A protein surface that mixes acids, bases, histidines and a few greasy side chains is a demanding partner for an antibody. Buried polar groups need replacements for the water they lose, charges need compatible neighbors, and nonpolar patches need a close fit. Such a surface runs across the helices and loops of this target, a bacterial HTH arsR-type domain-containing protein.

Target: MATKAKSASPALTDLRALEQAAECLKTLAHPHRLRMVQMLLRGRYTVGELAEACGIASHMASEHLRLMQRCGFLTSEKDGRRAYYQVAEPHLADLMRCVEARFGG

Starting antibody Fv: VH: EVQLQESGPSLVKPSQTLSLTCSVTGDSVTDDDWSWIRKFPGNKLEYMGYIDERGRTYYHPSLKSRISITRDTSKNQYYLQLNSVTTEDTATYYCARYPLEYWGQGTSVTVSS VL: DIVLTQSPATLSVTPGDSVSLSCRASQSFDFGLHWYQQKSHESPRLLIKYTTELVSGIPSRFSGSGSGTDFTLSINSVETEDFGMYFCQQSGENYITFGGGTKLEIK

The predicted pose of the binder on its target:
């Protein structure tokens, strides 16, 4: 006898919350931002090192990092005279694993 | 508080090199991106370029063959060199810290025979 | 290159009027738009960063809005100290560019 159990569905996420989630996901929709997340999940890098890896100016890397910080993906801290960013969202690693599995990363 | 001050000649002859100094206090030139911007007669602004915390430079493509931005970390200064100037380089020159919240007072440079 | 086109070139108003200054980009960009005021014989002063963020110390009669390629600086009830030039600015990955400016002048 096949069980056709409809588990009790939790209430669907409010559309305003999904709008916020969509804006945060759009923050990752850039190859340089994806590359920076990929690197930050694996190690500790200066803004300049992240910029070099992406082939972009350091101030552009700072702008990308600030965007990701604003939606909560990253935090920053100062170590000496340098700012370092680190992954703050615990599920970001899972998201990046999916991206890497799909696109050969 | 971050303060920037431009210094250098107010008159340069055509074909010569324009050299300007930006003196920075309240921050280190090794900690941020440091820019040069100019305002032409007629109120047009042009972003000229910057030097980053690692000493890498980026230049406006139209200036790339003539511009050099350098720094001296021991003096906490950074510099603009613009070679082979013409009268079209007559402008007010500003130094600024990116994201361009802190600007110097500006220095007026006239290129004339 | 991202070209920023500001309009109108000159806006003549009476103190107390509310006004909107336009900046249109030739293509969309990620980092939002910044607005500057420059009065005669002064350095540019940052008013709004990242399209909507009012800089500390700037009067609340200034506000920014827009998205995509169309951006607006609004001044609610213009005061005599507000007359001068206004510039928009964007950061692209290779170039920072400024708009051509709008002159706000007394009618």
């Amino acid at each position: 006898m096949a069980t056709k159990a409809k588990s009790a569905s939790p209430a669907l996420t409010d559309l305003r919350a999904l709008e916020q989630a969509a804006e945060c996901l759009k923050t990752l929709a850039h190859p340089h931002r994806l590359r920076m997340v990929q690197m930050l999940l694996r190690g500790r890098y200066t803004v300049g090192e992240l910029a070099e890896a992406c082939g972009i100016a350091s101030h552009m890397a700072s702008e990308h990092l600030r965007l990701m910080q604003r939606c909560g993906f990253l935090t920053s801290e100062k170590d000496g005279r340098r700012a370092y960013y680190q992954v703050a969202e615990p599920h970001l690693a899972d998201l990046m694993r999916c991206v890497e599995a799909r696109f050969g990363g | 508080e971050v303060q920037l001050q431009e210094s250098g000649p107010s008159l340069v002859k055509p074909s010569q090199t324009l050299s300007l100094t930006c003196s920075v206090t309240g921050d280190s030139v090794t900690d941020d991106d440091w820019s040069w911007i100019r305002k032409f007669p007629g109120n047009k602004l042009e972003y000229m370029g910057y030097i980053d915390e690692r000493g890498r430079t980026y230049y406006h493509p139209s200036l790339k063959s003539r511009i050099s931005i350098t720094r001296d970390t021991s003096k906490n200064q950074y510099y603009l060199q613009l070679n082979s100037v013409t009268t079209e380089d007559t402008a007010t020159y500003y130094c600024a810290r990116y994201p361009l919240e802190y600007w110097g007072q500006g220095t007026s440079v006239t290129v004339s025979s | 290159d991202i070209v920023l086109t500001q309009s109108p070139a000159t806006l003549s108003v009476t103190p107390g009027d509310s006004v909107s200054l336009s900046c249109r980009a030739s293509q969309s960009f990620d980092f939002g738009l910044h607005w500057y005021q420059q009065k005669s014989h002064e350095s540019p002063r940052l008013l709004i960063k990242y399209t909507t963020e009012l800089v500390s110390g700037i009067p609340s009669r200034f506000s920014g809005s827009g998205s995509g390629t169309d951006f607006t600086l609004s001044i609610n009830s213009v005061e005599t100290e507000d007359f001068g030039m206004y510039f928009c600015q964007q950061s692209g990955e290779n170039y920072i560019t400024f708009g051509g400016g709008t002159k706000l002048e007394i009618k």

All structures and binding outcomes here come from computation, and none has been measured. Antibody residues carry H: for the heavy chain or L: for the light chain, while unprefixed residues belong to the target. Numbering runs sequentially along each chain. Each trial is compared with the parent sequence, the best design up to that point.

Trial 1 combines H:Y58A in CDR-H2 with H:Y98H in CDR-H3, and computed binding goes up. The tyrosine at H:98 lies against the target's helical H59 and E63 and hydrogen-bonds to E63, whereas the smaller histidine touches only H59. Neither residue at H:58 makes a lasting contact. Elsewhere, H:Y50 loses its bond to the S58 backbone, while H:D33 gains bonds to that backbone and to H59. Removing bulk may let this aspartate settle in, though neither swap can be credited alone. Both enter the parent sequence.

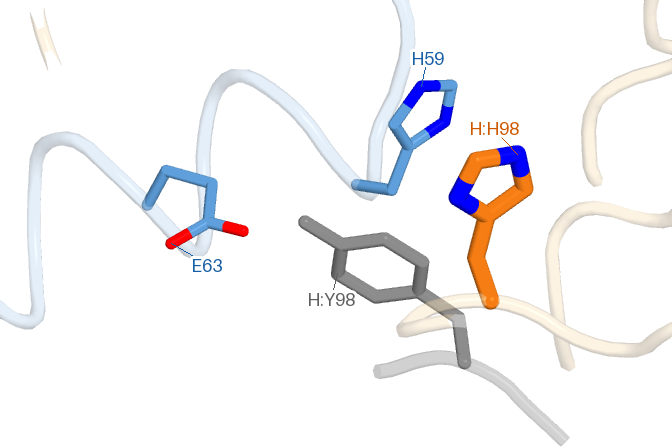
H:Y98H beside H59 and E63, with the old side chain in gray, the new one in orange and target residues in blue. The close-ups each come from a single predicted structure, whose polar contacts are dashed; the text follows the consensus of the predictions, so the two can differ.

Trial 2 makes H:R54A in CDR-H2 and H:H98D in CDR-H3. Computed binding goes down. The arginine forms a salt bridge with E52 and a hydrogen bond to the G48 backbone, and alanine can supply neither. The new aspartate bonds to H59 and L:E53 gains a salt bridge with R70, but these apparently do not compensate.

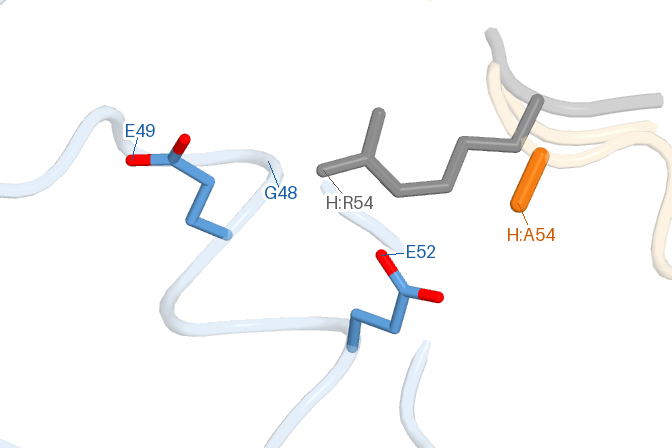
H:R54A with target residues G48, E49 and E52.

In trial 3, two CDR-H1 swaps, H:D31N and H:D33E, lower computed binding. Asparagine rests against R81, which the aspartate only grazes, and glutamate keeps the same bonds to S58 and H59. Their neighbors fare less well: H:Y50 leaves H59, H:E53 loses its bond to S58, and H:R54 loses G48 while gaining a salt bridge with E49. The longer acid may preserve its own contacts at their expense.

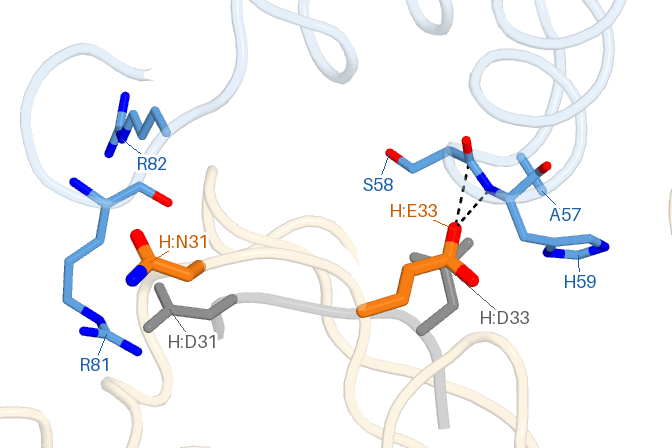
H:D33E and H:D31N with A57, S58, H59, R81 and R82.

Trial 4 pairs H:D33M in CDR-H1 with H:Y50H in CDR-H2, and computed binding holds about level. Methionine gives up the aspartate's hydrogen bonds and lies across A57, H59 and M60. The histidine loses the tyrosine's contacts with A57 and H59. Nonpolar packing may be standing in for polar bonding, but with no net gain the parent sequence stays.

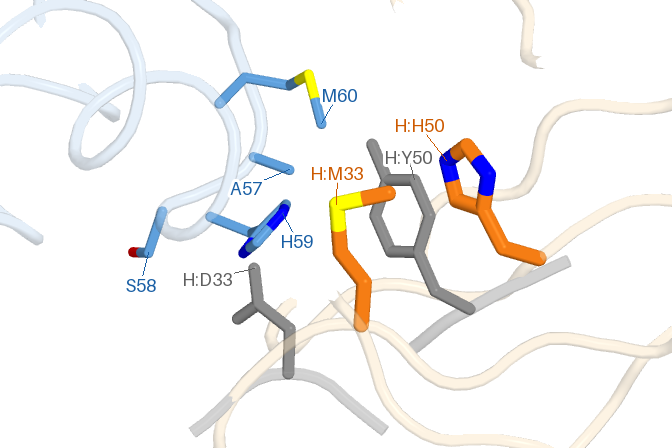
H:D33M and H:Y50H with A57, S58, H59 and M60.

With L:D30A in CDR-L1 and L:Y50K in CDR-L2, trial 5 sends computed binding sharply down. In the parent sequence the aspartate only brushes H30 and L67, while the tyrosine bonds to E63 and lies against E63 and R66. The variant cannot be placed reliably on the target, so its contacts are unknown. Trading that ring for a positive charge near R66 is a plausible cause.

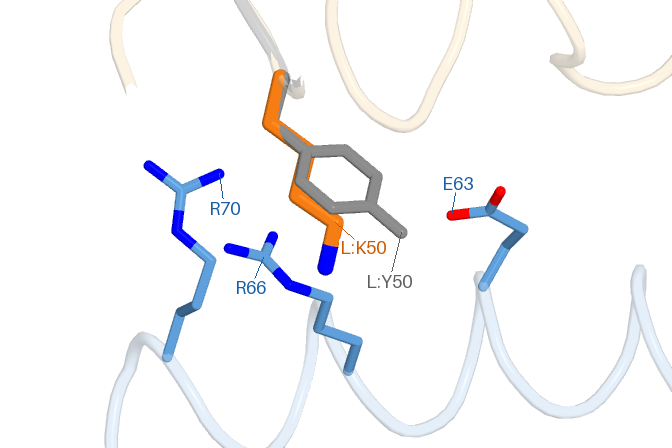
L:Y50K near E63, R66 and R70, with the variant laid onto the earlier design's pose.

Trial 6 restores a CDR-H2 tyrosine with H:A58Y and adds L:S91P in CDR-L3. The result is a drop in computed binding. The tyrosine reaches A57, which alanine does not, and proline presses against E63 but cannot donate a hydrogen bond to it. Meanwhile H:D33 loses its bonds to the backbone of S58 and H59. This partly reverses trial 1, hinting that a small residue at H:58 helps the aspartate, although proline could also be responsible.

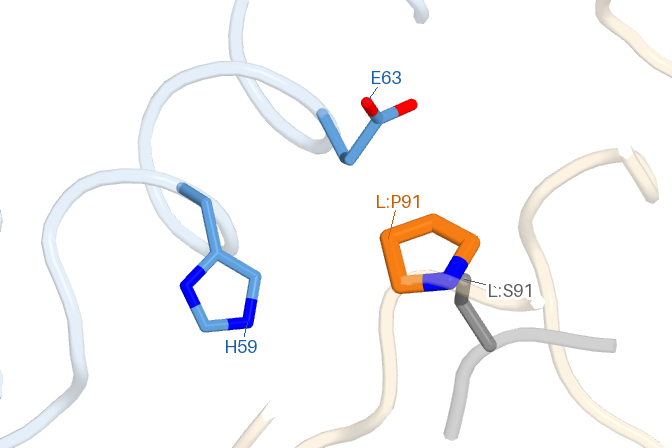
L:S91P with target residues H59 and E63.

Trial 7 changes adjacent CDR-L3 residues, L:S91N and L:G92D, and computed binding rises. Serine scarcely reaches E63, but the longer asparagine hydrogen-bonds to it, an amide being a natural donor for a carboxylate. Position L:92 only skims M60 before and after. The new bond is the likeliest explanation, and both swaps are carried forward.

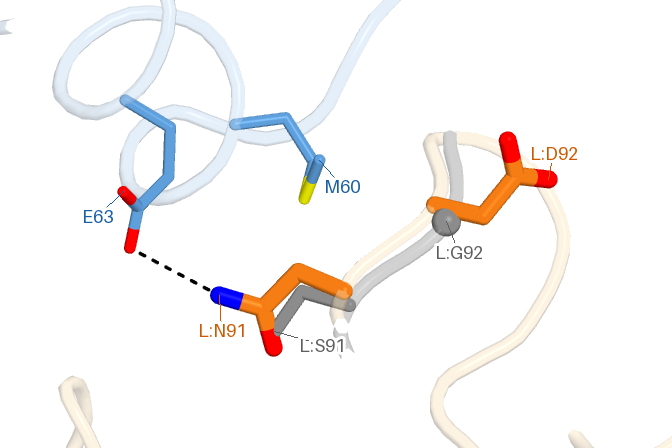
L:S91N and L:G92D with M60 and E63.

Trial 8 brings H:R56S in CDR-H2 together with L:F31N in CDR-L1. Computed binding falls. The phenylalanine covers M60, E63, H64 and L67 along one target helix, and the small, polar asparagine hardly meets them. Serine gives up the arginine's faint contacts with E52 and I56, and H:D27 loses a salt bridge with R81. The lost nonpolar cover probably matters most.

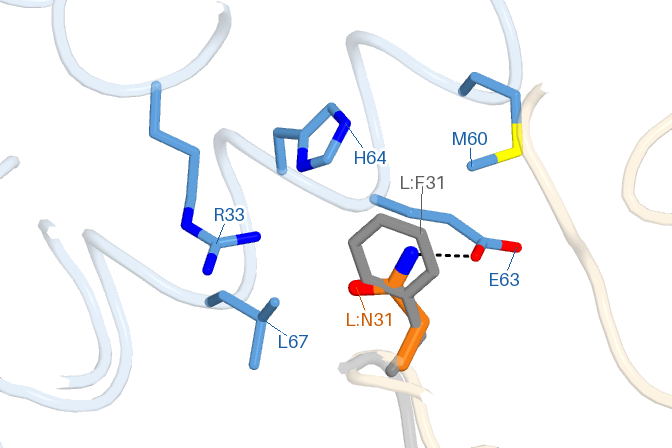
L:F31N with R33, M60, E63, H64 and L67.

For trial 9 the swaps are H:D33E in CDR-H1 and L:F31L in CDR-L1, and computed binding declines. Glutamate keeps the bonds to H59 and adds one to the S58 backbone. Leucine holds E63 and H64 but misses M60 and L67, while E63 exchanges its bond to L:Y50 for one to L:H34. Being hydrophobic may not be enough at L:31, though the glutamate could share the blame.

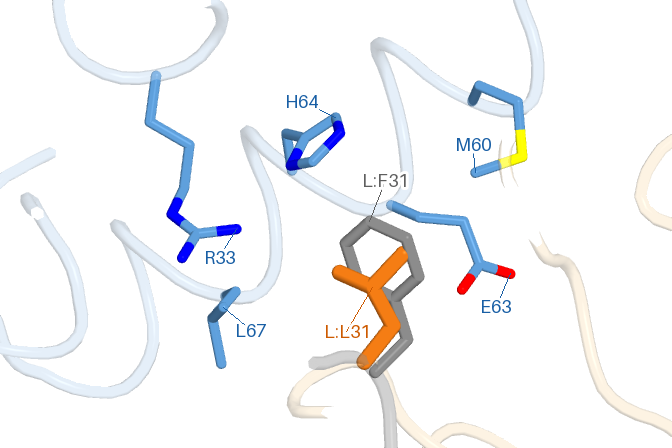
L:F31L with R33, M60, E63, H64 and L67.

Trial 10 introduces H:D27E in CDR-H1 and L:T51E in CDR-L2, which together raise computed binding. Threonine has no stable target contact, whereas the glutamate replacing it forms a salt bridge with the helical R70. The heavy-chain swap gives up a salt bridge with R81. The H:D31 bridge to R81 and the L:D30 bridge to R33 also go, and L:E93 moves from H32 to H30. Pairing with R70 may outweigh these losses, but the contacts do not settle it. Both swaps join the parent sequence.

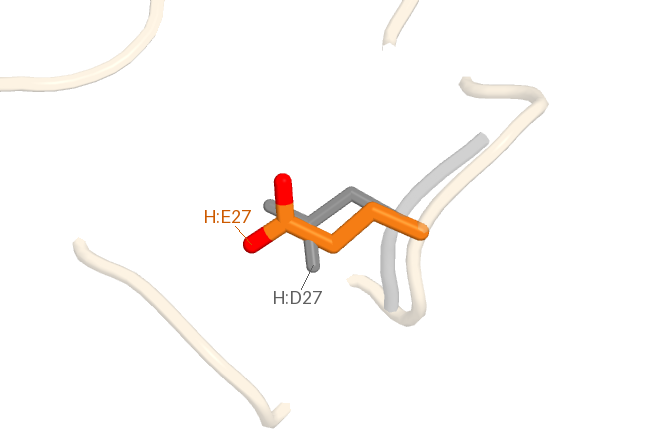
H:D27E, with the old binder laid onto the new pose and no target residue close enough to draw.

In trial 11, H:D52H in CDR-H2 and L:F31Y in CDR-L1 take computed binding far down. Tyrosine touches the same four residues as phenylalanine. Histidine leaves the aspartate's place beside A57 and bonds to E52 and the G48 backbone, while H:D33 loses its hold on H59. That rearrangement may be the cost, or the added hydroxyl may sit poorly on the nonpolar patch.

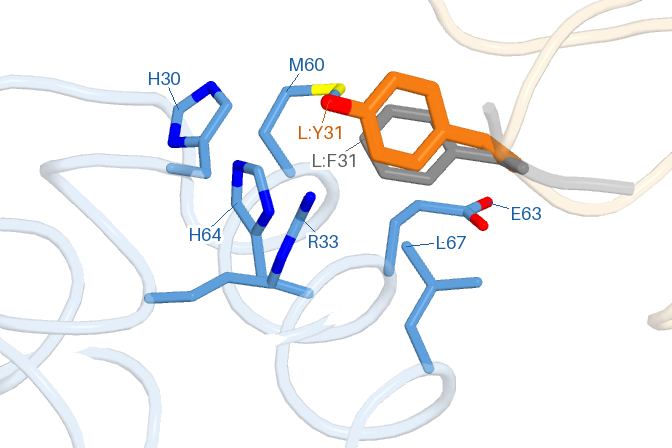
L:F31Y with H30, R33, M60, E63, H64 and L67.

Trial 12 places glutamines in CDR-L1 and CDR-L3 through L:F31Q and L:E93Q. Computed binding drops steeply. Of the phenylalanine's partners, only E63 remains. Neutralizing L:E93 removes its bond to H30 and its contact with M60, so both swaps uncover that methionine. A regained salt bridge between L:D30 and R33 seems a poor exchange.

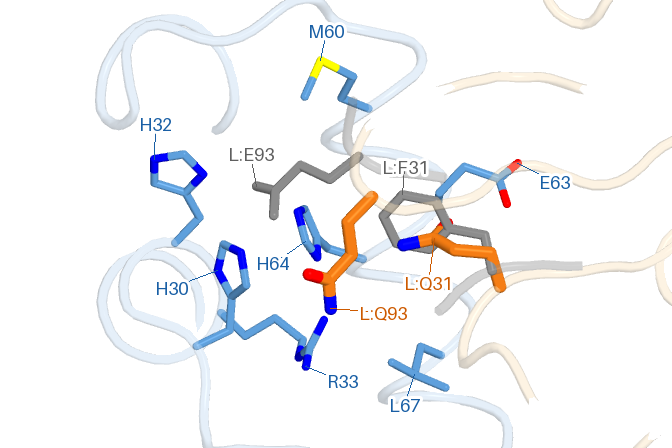
L:F31Q and L:E93Q with H30, H32, M60, E63, H64 and L67.

Trial 13, with H:D33H in CDR-H1 and H:R54N in CDR-H2, produces a large fall in computed binding. Histidine still lies against S58 and H59, but of the aspartate's bonds it keeps only the one to the H59 backbone. Asparagine, short and neutral, loses the salt bridge with E52. As in trial 2, removing this arginine accompanies a decline, which suggests that its reach and charge matter.

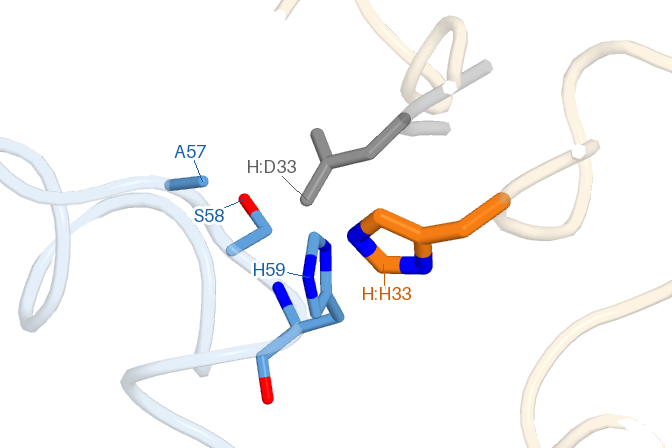
H:D33H with A57, S58 and H59.

Trial 14 combines H:Y50I in CDR-H2 with L:F31L in CDR-L1, and computed binding goes down heavily. Isoleucine keeps H59 but loses A57, and leucine again misses M60 and L67. The antibody shifts on the target, and H:D33 loses bonds to the S58 backbone and to H59. The two rings may help hold the pose in ways these branched side chains cannot.

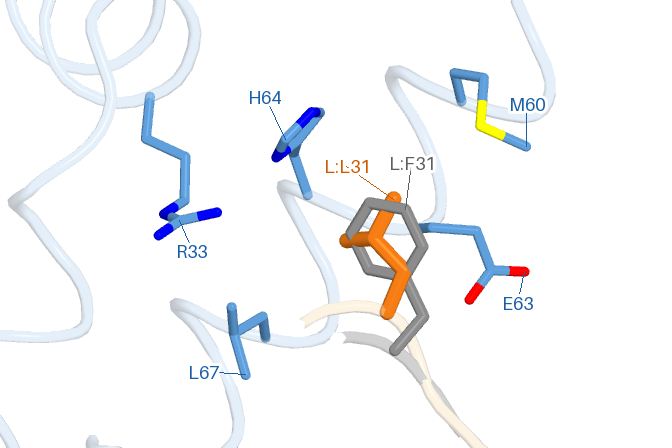
L:F31L with R33, M60, E63, H64 and L67.

Trial 15 makes H:R56D in CDR-H2 and L:N91Y in CDR-L3. Computed binding ends up much lower. The arginine lies against G55 and bonds to the I56 backbone in a target loop, and aspartate does neither. Tyrosine touches E63 without the asparagine's hydrogen bond, and H:R54 loses its salt bridge with E52. Losing polar partners on both chains probably explains the result.

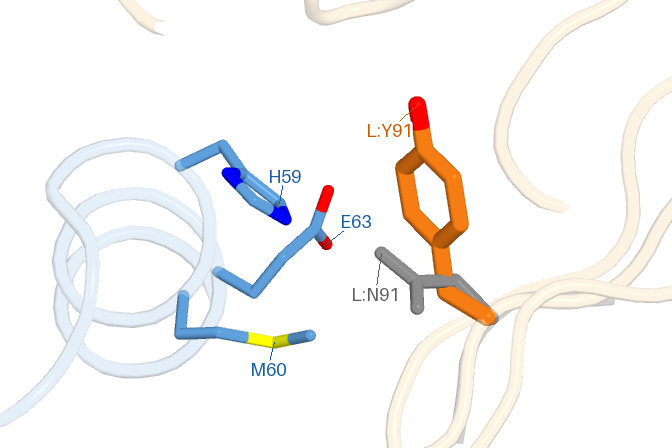
L:N91Y with H59, M60 and E63.

The best design is the parent sequence from trial 10, carrying H:D27E, H:Y58A, H:Y98H, L:T51E, L:S91N and L:G92D. Its computed binding is far above that of the starting antibody, and its interface is predicted with moderate confidence.

Best design: VH: EVQLQESGPSLVKPSQTLSLTCSVTGESVTDDDWSWIRKFPGNKLEYMGYIDERGRTAYHPSLKSRISITRDTSKNQYYLQLNSVTTEDTATYYCARHPLEYWGQGTSVTVSS VL: DIVLTQSPATLSVTPGDSVSLSCRASQSFDFGLHWYQQKSHESPRLLIKYETELVSGIPSRFSGSGSGTDFTLSINSVETEDFGMYFCQQNDENYITFGGGTKLEIK

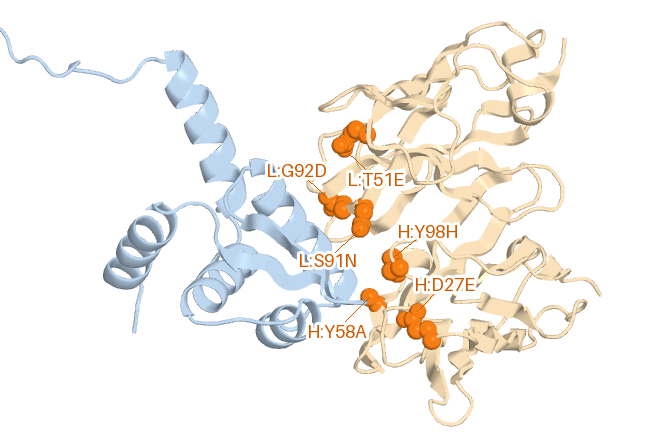
The whole final complex, with the target in pale blue, the antibody in pale orange and side chains that differ from the start as orange spheres.

Because every trial changes two residues, the preferences of this target are inferences. On the heavy chain, the predictions favor a short acid at H:33 bonding to S58 and H59, with H:Y50 and H:H98 alongside H59 and alanine at H:58. Methionine at H:33 is tolerated when paired with H:Y50H. They also favor arginines at H:54 and H:56, facing E52 and the loop at G55 and I56.

On the light chain, the predictions favor phenylalanine at L:31 spanning M60, E63, H64 and L67, and hydrogen-bond donors for E63 at L:Y50 and L:N91. Acids suit L:51, L:53 and L:93, where they meet R70, R66 and H30 respectively. The changes to avoid, on these predictions, are shrinking the L:31 ring or making it polar, removing the CDR-H2 arginines, putting lysine at L:50, placing glutamate or histidine at H:33, and giving up the bond from L:91 to E63 for mere contact.